A phenylalanine on a β-strand, grouped with leucine and isoleucine side chains and bordered by glutamines, marks the site that a nanobody (VHH) addresses on the target, an OmpA-like domain-containing protein from Pseudomonadota. All structures and outcomes described here are computed predictions, and none has been checked by experiment.

Target sequence: MHLVTRRAALSLALSGLAAPILAACQSGLTPAQIALLKQQGFELTSNGWEFGLSSKVLFGTNEATLAAGQRESIGQLARALLSVDIHRLRVEGHTDDYGTPDYNMALSHRRAQAVADALAAAGIPAGDMQVVGMGMSAPVEDNRSSAGRRENRRVAIIVSNQQ

Starting nanobody sequence: QVQLQESGGGLVQAGGSLRLSCAASGRTSSLIGIGWYRQAPGKEREFVATITRDGTTYYADSVKGRFTISRDNAKNTVYLQMNSLKPEDTAVYYCAATTKPGILAWITGELQDYWGQGTQVTVSS

In silico complex, binder last:
Amino acid sequence: MHLVTRRAALSLALSGLAAPILAACQSGLTPAQIALLKQQGFELTSNGWEFGLSSKVLFGTNEATLAAGQRESIGQLARALLSVDIHRLRVEGHTDDYGTPDYNMALSHRRAQAVADALAAAGIPAGDMQVVGMGMSAPVEDNRSSAGRRENRRVAIIVSNQQ
Amino acid sequence: QVQLQESGGGLVQAGGSLRLSCAASGRTSSLIGIGWYRQAPGKEREFVATITRDGTTYYADSVKGRFTISRDNAKNTVYLQMNSLKPEDTAVYYCAATTKPGILAWITGELQDYWGQGTQVTVSS
């Protein structure tokens, strides 16, 4: 009885150890991480969990400098992400189709970098963020309308599935 | 479709207290965050405090520890208790509300869907 229980316990313990090891080796987001992303308004896309902010909300016309209020808001988002161990991000800048492609690439990158800098100031390691300017190459709405262009002028925060 | 009406502003001595009220009416079931912003003369409007539908609160650093936001769901009213008032708190205070999720929407003025007309708070030294 005691020897059979010890052998059965060792088998169960090895099975239990294997289960935690297998879970630790798997990539992906935890239920708590997904719940926070949904709460914060992130949506699942082909690129991962994505949240876009209007550039008009973040910046002045043709500017890439965040106001103090916007830096504070981004900082509070960063702390919420960190509270569930989300720290690997991609930050993409996007423009509408007004202006030259080279100008828009540079502006979109500077805007993405400004958002990444505010996230980093709140504790997200800079080495865990990819900063990309997309210029006008990836519209989400029709650039033929004023409303569509406003939607295209954005900075996107994309959460990696591998944290 | 949503109306916000502020009350409770006025003149108060430094160190004093005021309580602001924001009564929400109309189609209020869509509101996720209701809060307060302020604008002093010659300055940009700034976030003060907000309370979410689930009761979570956020405060600007400049008011944390002195101001308390609360809500009465039966009255559709949000309160801002302002204690230890300073001359720097002098401003027009606006109630604002958003239907959008997430902390950025709850504390960013440009993402608010509805605004009140404002109430003056003056703190004299």

Numbering runs sequentially along each chain and follows no antibody scheme. The starting binder engages the target mainly through its CDR3 loop. Each trial mutates the running best, initially the starting nanobody, and is compared with it.

Trial 1 mutates binder Pro101 to Ser and Gly102 to Thr. The proline rests on target Gly41, and the glycine shares a backbone-to-backbone hydrogen bond with target Gln39. Computed binding goes down sharply. The variant cannot be placed reliably on the target, and the two mutations cannot be judged separately.

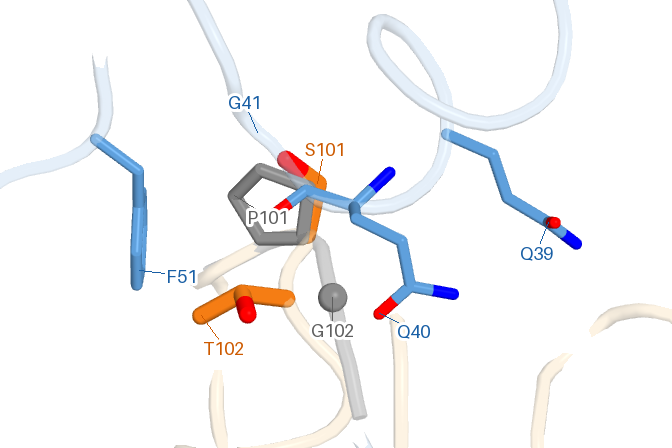
Pro101 to Ser and Gly102 to Thr are overlaid on the earlier pose near target Gln39, Gln40 and Gly41, with old side chains gray, new ones orange and target residues blue. The close-ups each come from a single predicted structure, whose polar contacts are dashed; the discussion ignores those that don't recur across predictions.

Trial 2 changes binder Ile103 to Leu. The isoleucine lies against target Gln40, Gln76 and Leu77 and makes a backbone hydrogen bond to Gln40. The mutation is predicted to impair binding severely, leaving no dependable pose. Both side chains are hydrophobic and equal in size, so the β-branched shape of isoleucine probably matters.

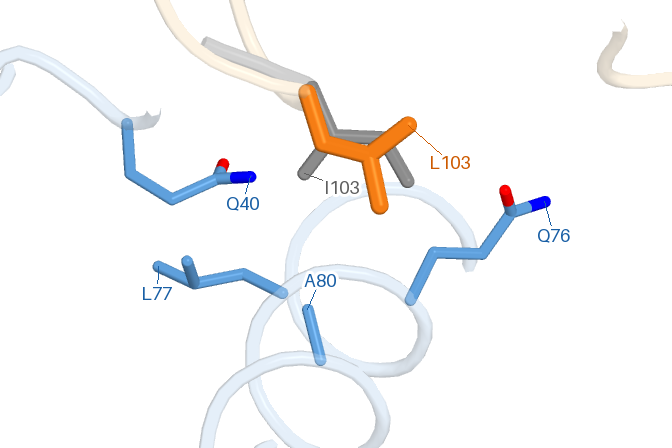
Ile103 to Leu is shown with target Gln40, Gln76, Leu77 and Ala80.

Trial 3 mutates binder Trp106 to His, replacing an indole that leans on target Gln39. The variant comes out behind in the prediction, and its placement is uncertain. The smaller, more polar ring may offer too little packing surface.

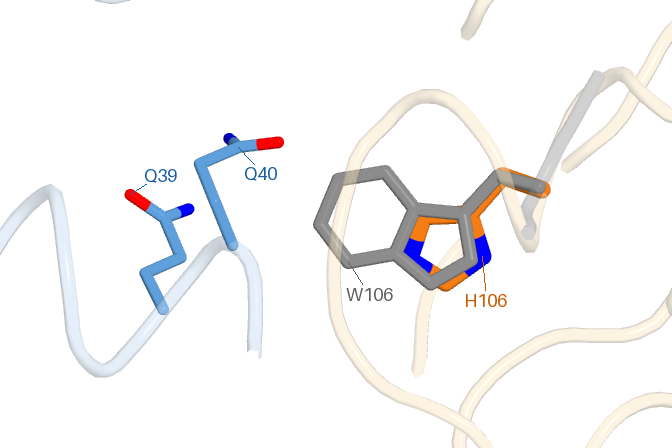
Trp106 to His appears beside target Gln39 and Gln40.

Trial 4 changes binder Leu104 to Ile. The leucine sits in a mostly hydrophobic patch formed by target Phe51 and Leu53, both strand residues, and the helical Ser73, Ile74 and Leu77. Computed binding goes up, and the variant becomes the running best. Isoleucine touches the same residues, while binder Glu110 loses its packing against target Val57. A better shape fit is plausible, although the contacts alone do not explain the gain.

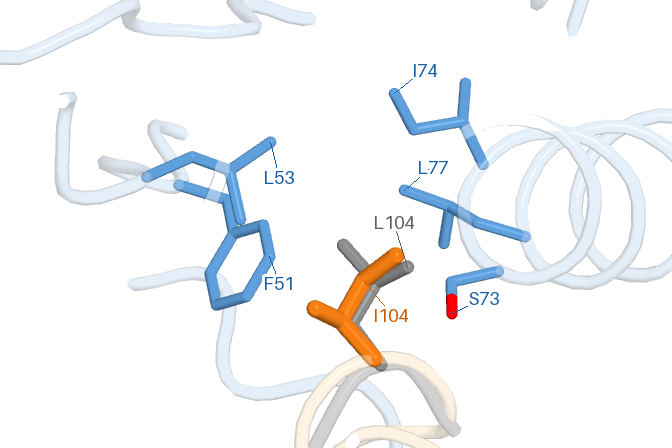
Leu104 to Ile is drawn among target Phe51, Leu53, Ser73, Ile74 and Leu77.

Trial 5 combines binder Ile103 to Leu, at the contact with target Gln40, Gln76 and Leu77, and Trp106 to Asn, at the contact with target Gln39. The pair is expected to hurt greatly, and no trustworthy complex emerges. Leu103 was already unfavorable alone, so the contribution of Asn106 is unknown.

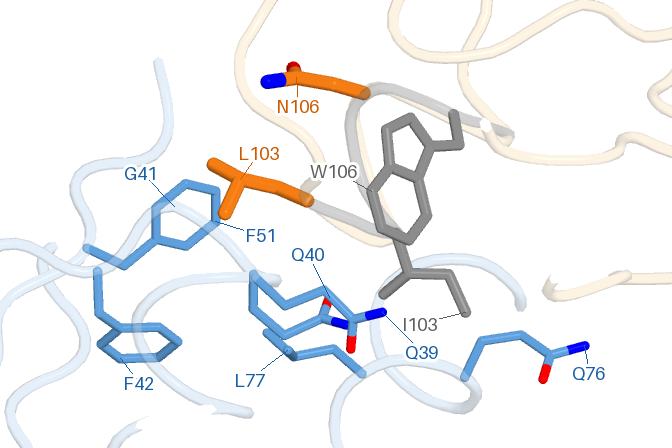
Ile103 to Leu and Trp106 to Asn are superposed on the earlier pose near target Gln39, Gln40, Gln76 and Leu77.

Trial 6 mutates binder Gly102 to Asn, where the main chain bonds to that of target Gln39. The variant is far inferior by the score and has no reliable pose. Glycine may permit a close approach, or a backbone turn, that a side chain would obstruct.

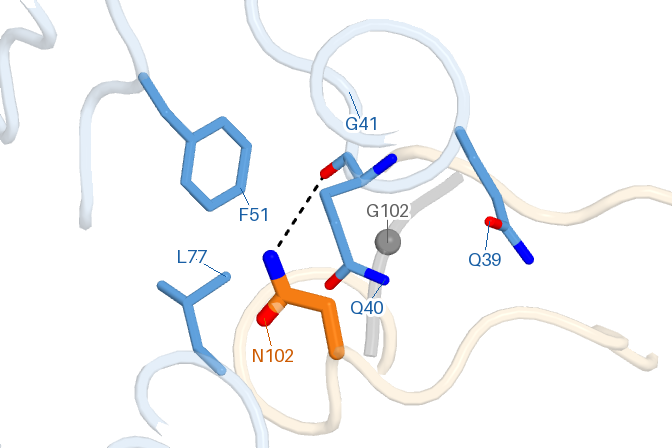
Gly102 to Asn is shown with target Gln39, Gln40, Gly41 and Phe51.

Trial 7 changes binder Ile104 to Ser within the patch around target Phe51 and Leu77. Computed binding falls steeply, and the model cannot settle on a placement. A small hydroxyl side chain would presumably leave this nonpolar surface poorly covered.

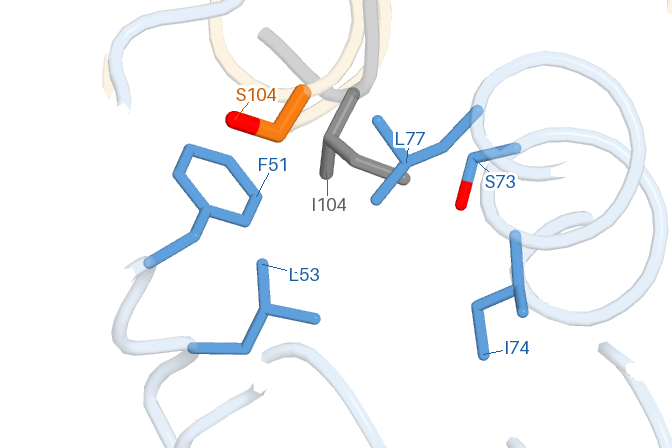
Ile104 to Ser is seen against target Phe51, Leu53, Ile74 and Leu77.

Trial 8 mutates binder Pro101 to Ser, replacing the ring that rests on target Gly41. The change is predicted to impair binding. Serine only grazes target Gln39 and Gln40, and the loss of proline's packing or of its restraint on the loop could be responsible.

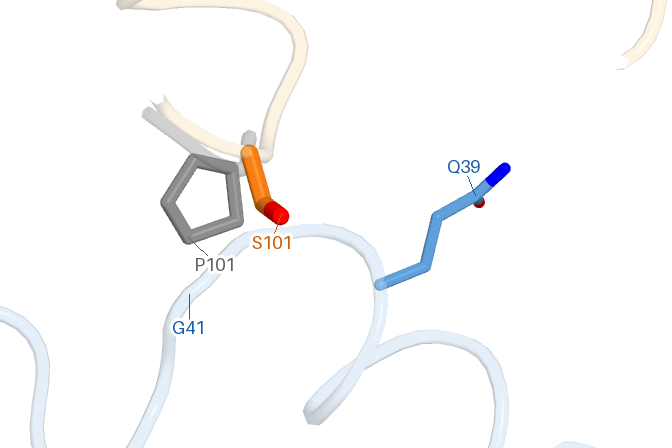
Pro101 to Ser appears with target Gln39 and Gly41.

Trial 9 pairs binder Asp54 to Asn, in CDR2, with Pro101 to Gln. The aspartate just brushes target Gln39, and the proline contacts target Gly41. The variant comes out far behind in the prediction, without a credible pose. Loss of proline would fit the previous result, but neither mutation is isolated here.

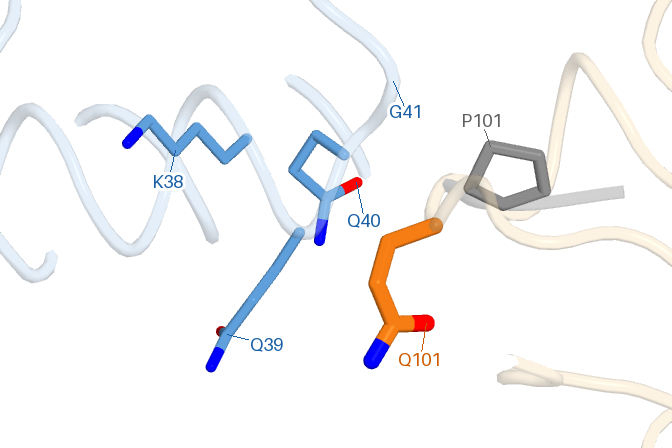
Pro101 to Gln is drawn beside target Lys38, Gln39, Gln40 and Gly41.

Trial 10 changes binder Tyr59 to Asn, at a CDR2 position in marginal contact with target Gln76. Computed binding is essentially unchanged, and the mutation is not kept. Asparagine makes similarly faint contact with target Glu72, suggesting that this peripheral side chain contributes little.

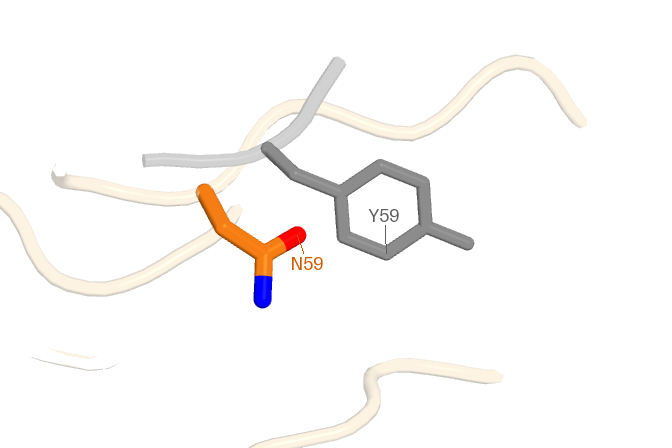
Tyr59 to Asn is shown with no target residue near enough to draw.

Trial 11 mutates binder Gly102 to Tyr at the backbone link to target Gln39. The mutation is expected to hurt badly. No convincing complex results, probably because the aromatic side chain crowds the contact or alters the turn.

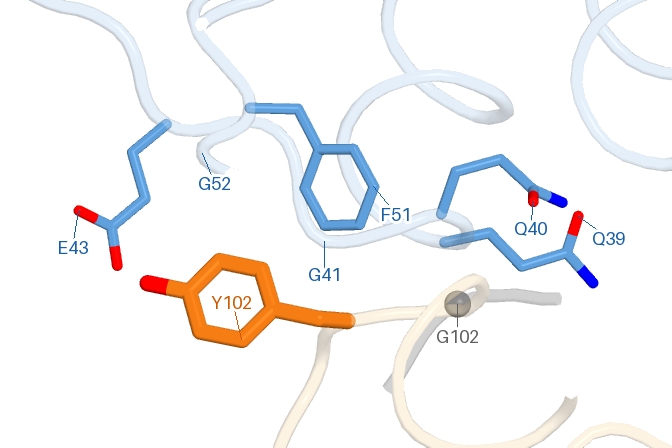
Gly102 to Tyr is shown near target Gln39, Gly41, Glu43 and Phe51.

Trial 12 changes binder Ile104 to Gln, facing target Phe51, Leu53 and the adjacent helix. The variant is greatly inferior by the score, and its pose is unresolved. Glutamine is much longer than serine yet fares similarly, which suggests that the patch needs nonpolar character as well as bulk.

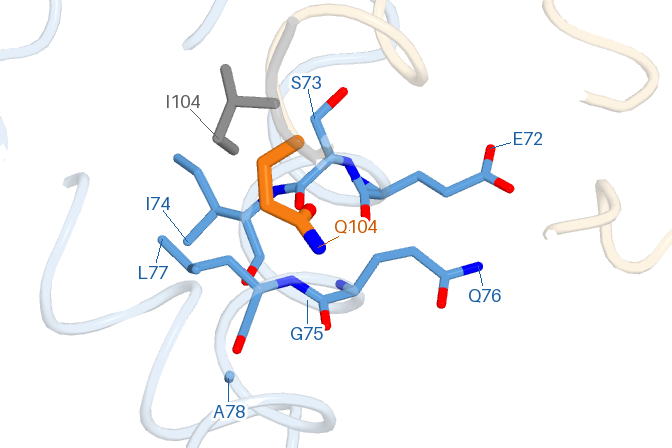
Ile104 to Gln is overlaid on the earlier pose beside target Ser73, Ile74, Gln76 and Leu77.

Trial 13 mutates binder Gly102 to Ser, opposite the backbone of target Gln39. Computed binding drops heavily, with no secure placement. That even so small a side chain is disfavored points to a need for glycine itself.

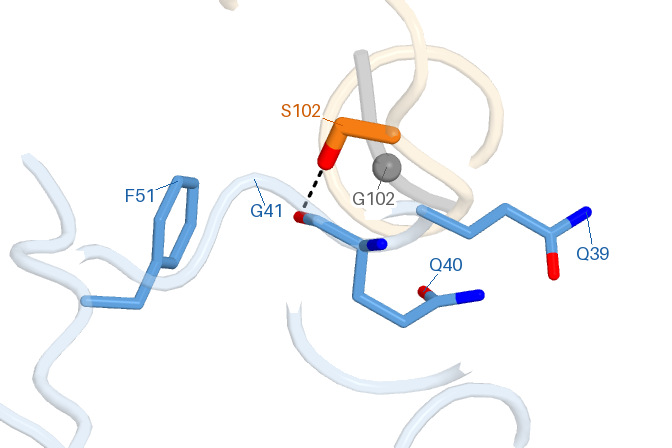
Gly102 to Ser is drawn with target Gln39, Gln40, Gly41 and Phe51.

Trial 14 combines Thr98 to Pro and Ile107 to Thr in the binder's CDR3. Thr98 has no persistent target contact, whereas Ile107 lies against target Ser73 and Gln76. The pair is predicted to improve binding, and both mutations join Ile104 in the running best.

Pro98 also lacks a steady contact, but Thr107 now hydrogen bonds to target Ser73. Binder Thr108 gains a hydrogen bond to target Gln70, and the binder's framework Asp61 gains packing and a backbone hydrogen bond with target Glu72. Meanwhile, binder Pro101 and Trp106 lose their packing against target Gly41 and Gln39, respectively. Threonine keeps β-branching while adding a hydroxyl suited to this polar stretch of helix, and proline may stiffen the loop, but neither can be credited alone.

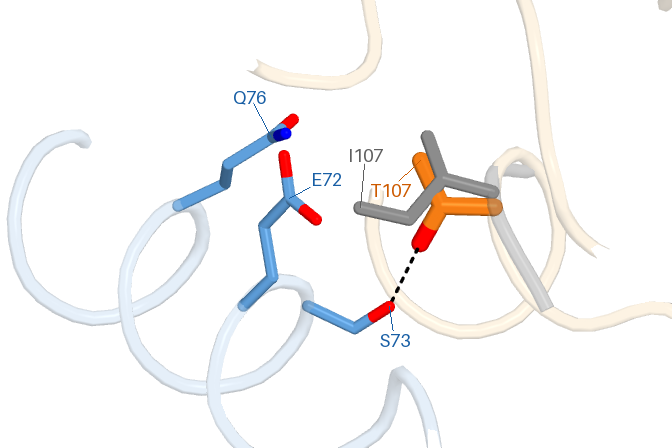
Ile107 to Thr is shown with target Glu72, Ser73 and Gln76.

Trial 15 introduces binder Gly102 to Asn into the revised loop, where glycine still bonds to the backbone of target Gln39. The variant comes out far behind in the prediction and cannot be positioned with confidence. The constraint on this position appears to survive the nearby changes.

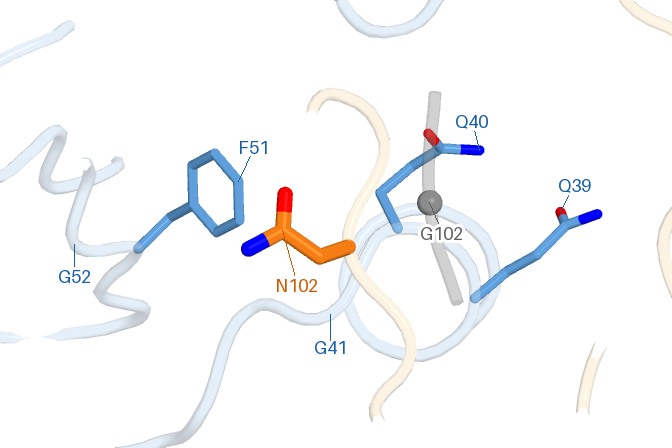
Gly102 to Asn appears near target Gln39, Gln40, Gly41, Phe51 and Gly52.

Trial 16 mutates binder Trp106 to Gln, replacing a ring that now only skims target Gln39. The change is predicted to impair binding strongly, and no reliable pose remains. So light a contact does not explain the loss; the indole may instead support the shape of the loop.

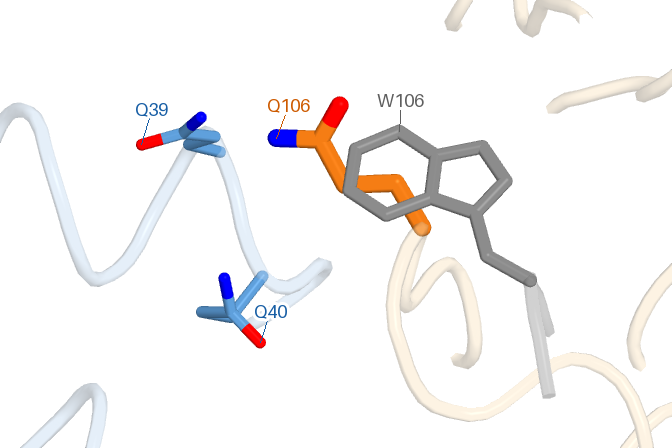
Trp106 to Gln is drawn beside target Gln39 and Gln40.

Trial 17 changes binder Gly33 to Ala, at a CDR1 position without lasting target contact. The variant comes out ahead in the prediction and becomes the running best. Alanine makes no steady contact either, but binder Tyr58 in CDR2 now rests against target Gln76. The effect is probably indirect, perhaps through the added methyl steadying neighboring loops.

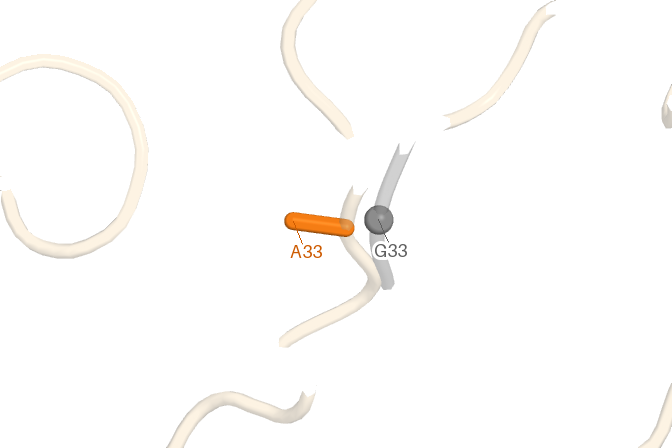
Gly33 to Ala is shown without target residues, as none lies close enough.

The best design overall carries Gly33 to Ala, Thr98 to Pro, Leu104 to Ile and Ile107 to Thr. It comes out far ahead of the starting nanobody in the prediction, and its interface is modelled with confidence.

Final nanobody sequence: QVQLQESGGGLVQAGGSLRLSCAASGRTSSLIAIGWYRQAPGKEREFVATITRDGTTYYADSVKGRFTISRDNAKNTVYLQMNSLKPEDTAVYYCAAPTKPGIIAWTTGELQDYWGQGTQVTVSS

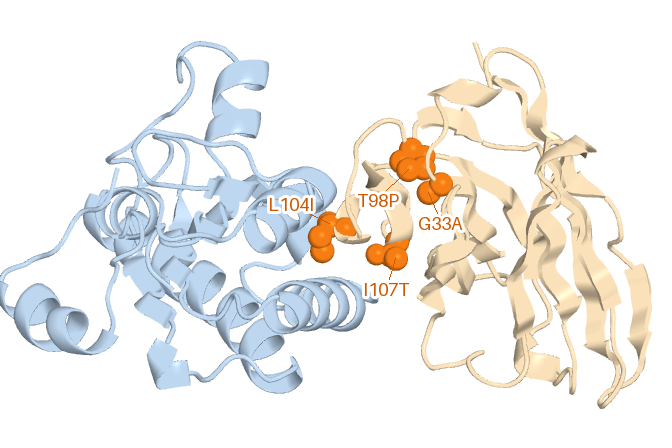
The whole final complex is shown with the target pale blue, the binder pale orange and the side chains that differ from the start as orange spheres.

For this target, the predictions favor an interface centered on binder positions 102 to 104. Gly102 pairs with the backbone of target Gln39, Ile103 engages target Gln40 and Gln76, and Ile104 covers the hydrophobic patch around target Phe51, Leu53, Ile74 and Leu77. Isoleucine is preferred to leucine at both 103 and 104. Beside this core, the favored design has small hydroxyl side chains, with binder Thr107 and Thr108 hydrogen bonding to target Ser73 and Gln70, respectively. At the rim, binder Tyr58 meets target Gln76, binder Leu111 meets target Val57, and binder Asp61 contacts target Glu72 despite their like charges.

The predictions also favor keeping binder Pro101 and Trp106 and adopting Ala33, possibly for loop shape more than direct contact, while Pro98 and Thr107 are supported only as a pair. They argue against adding a side chain at 102, placing a polar residue at 104, or exchanging the tryptophan at 106 for something smaller and more polar.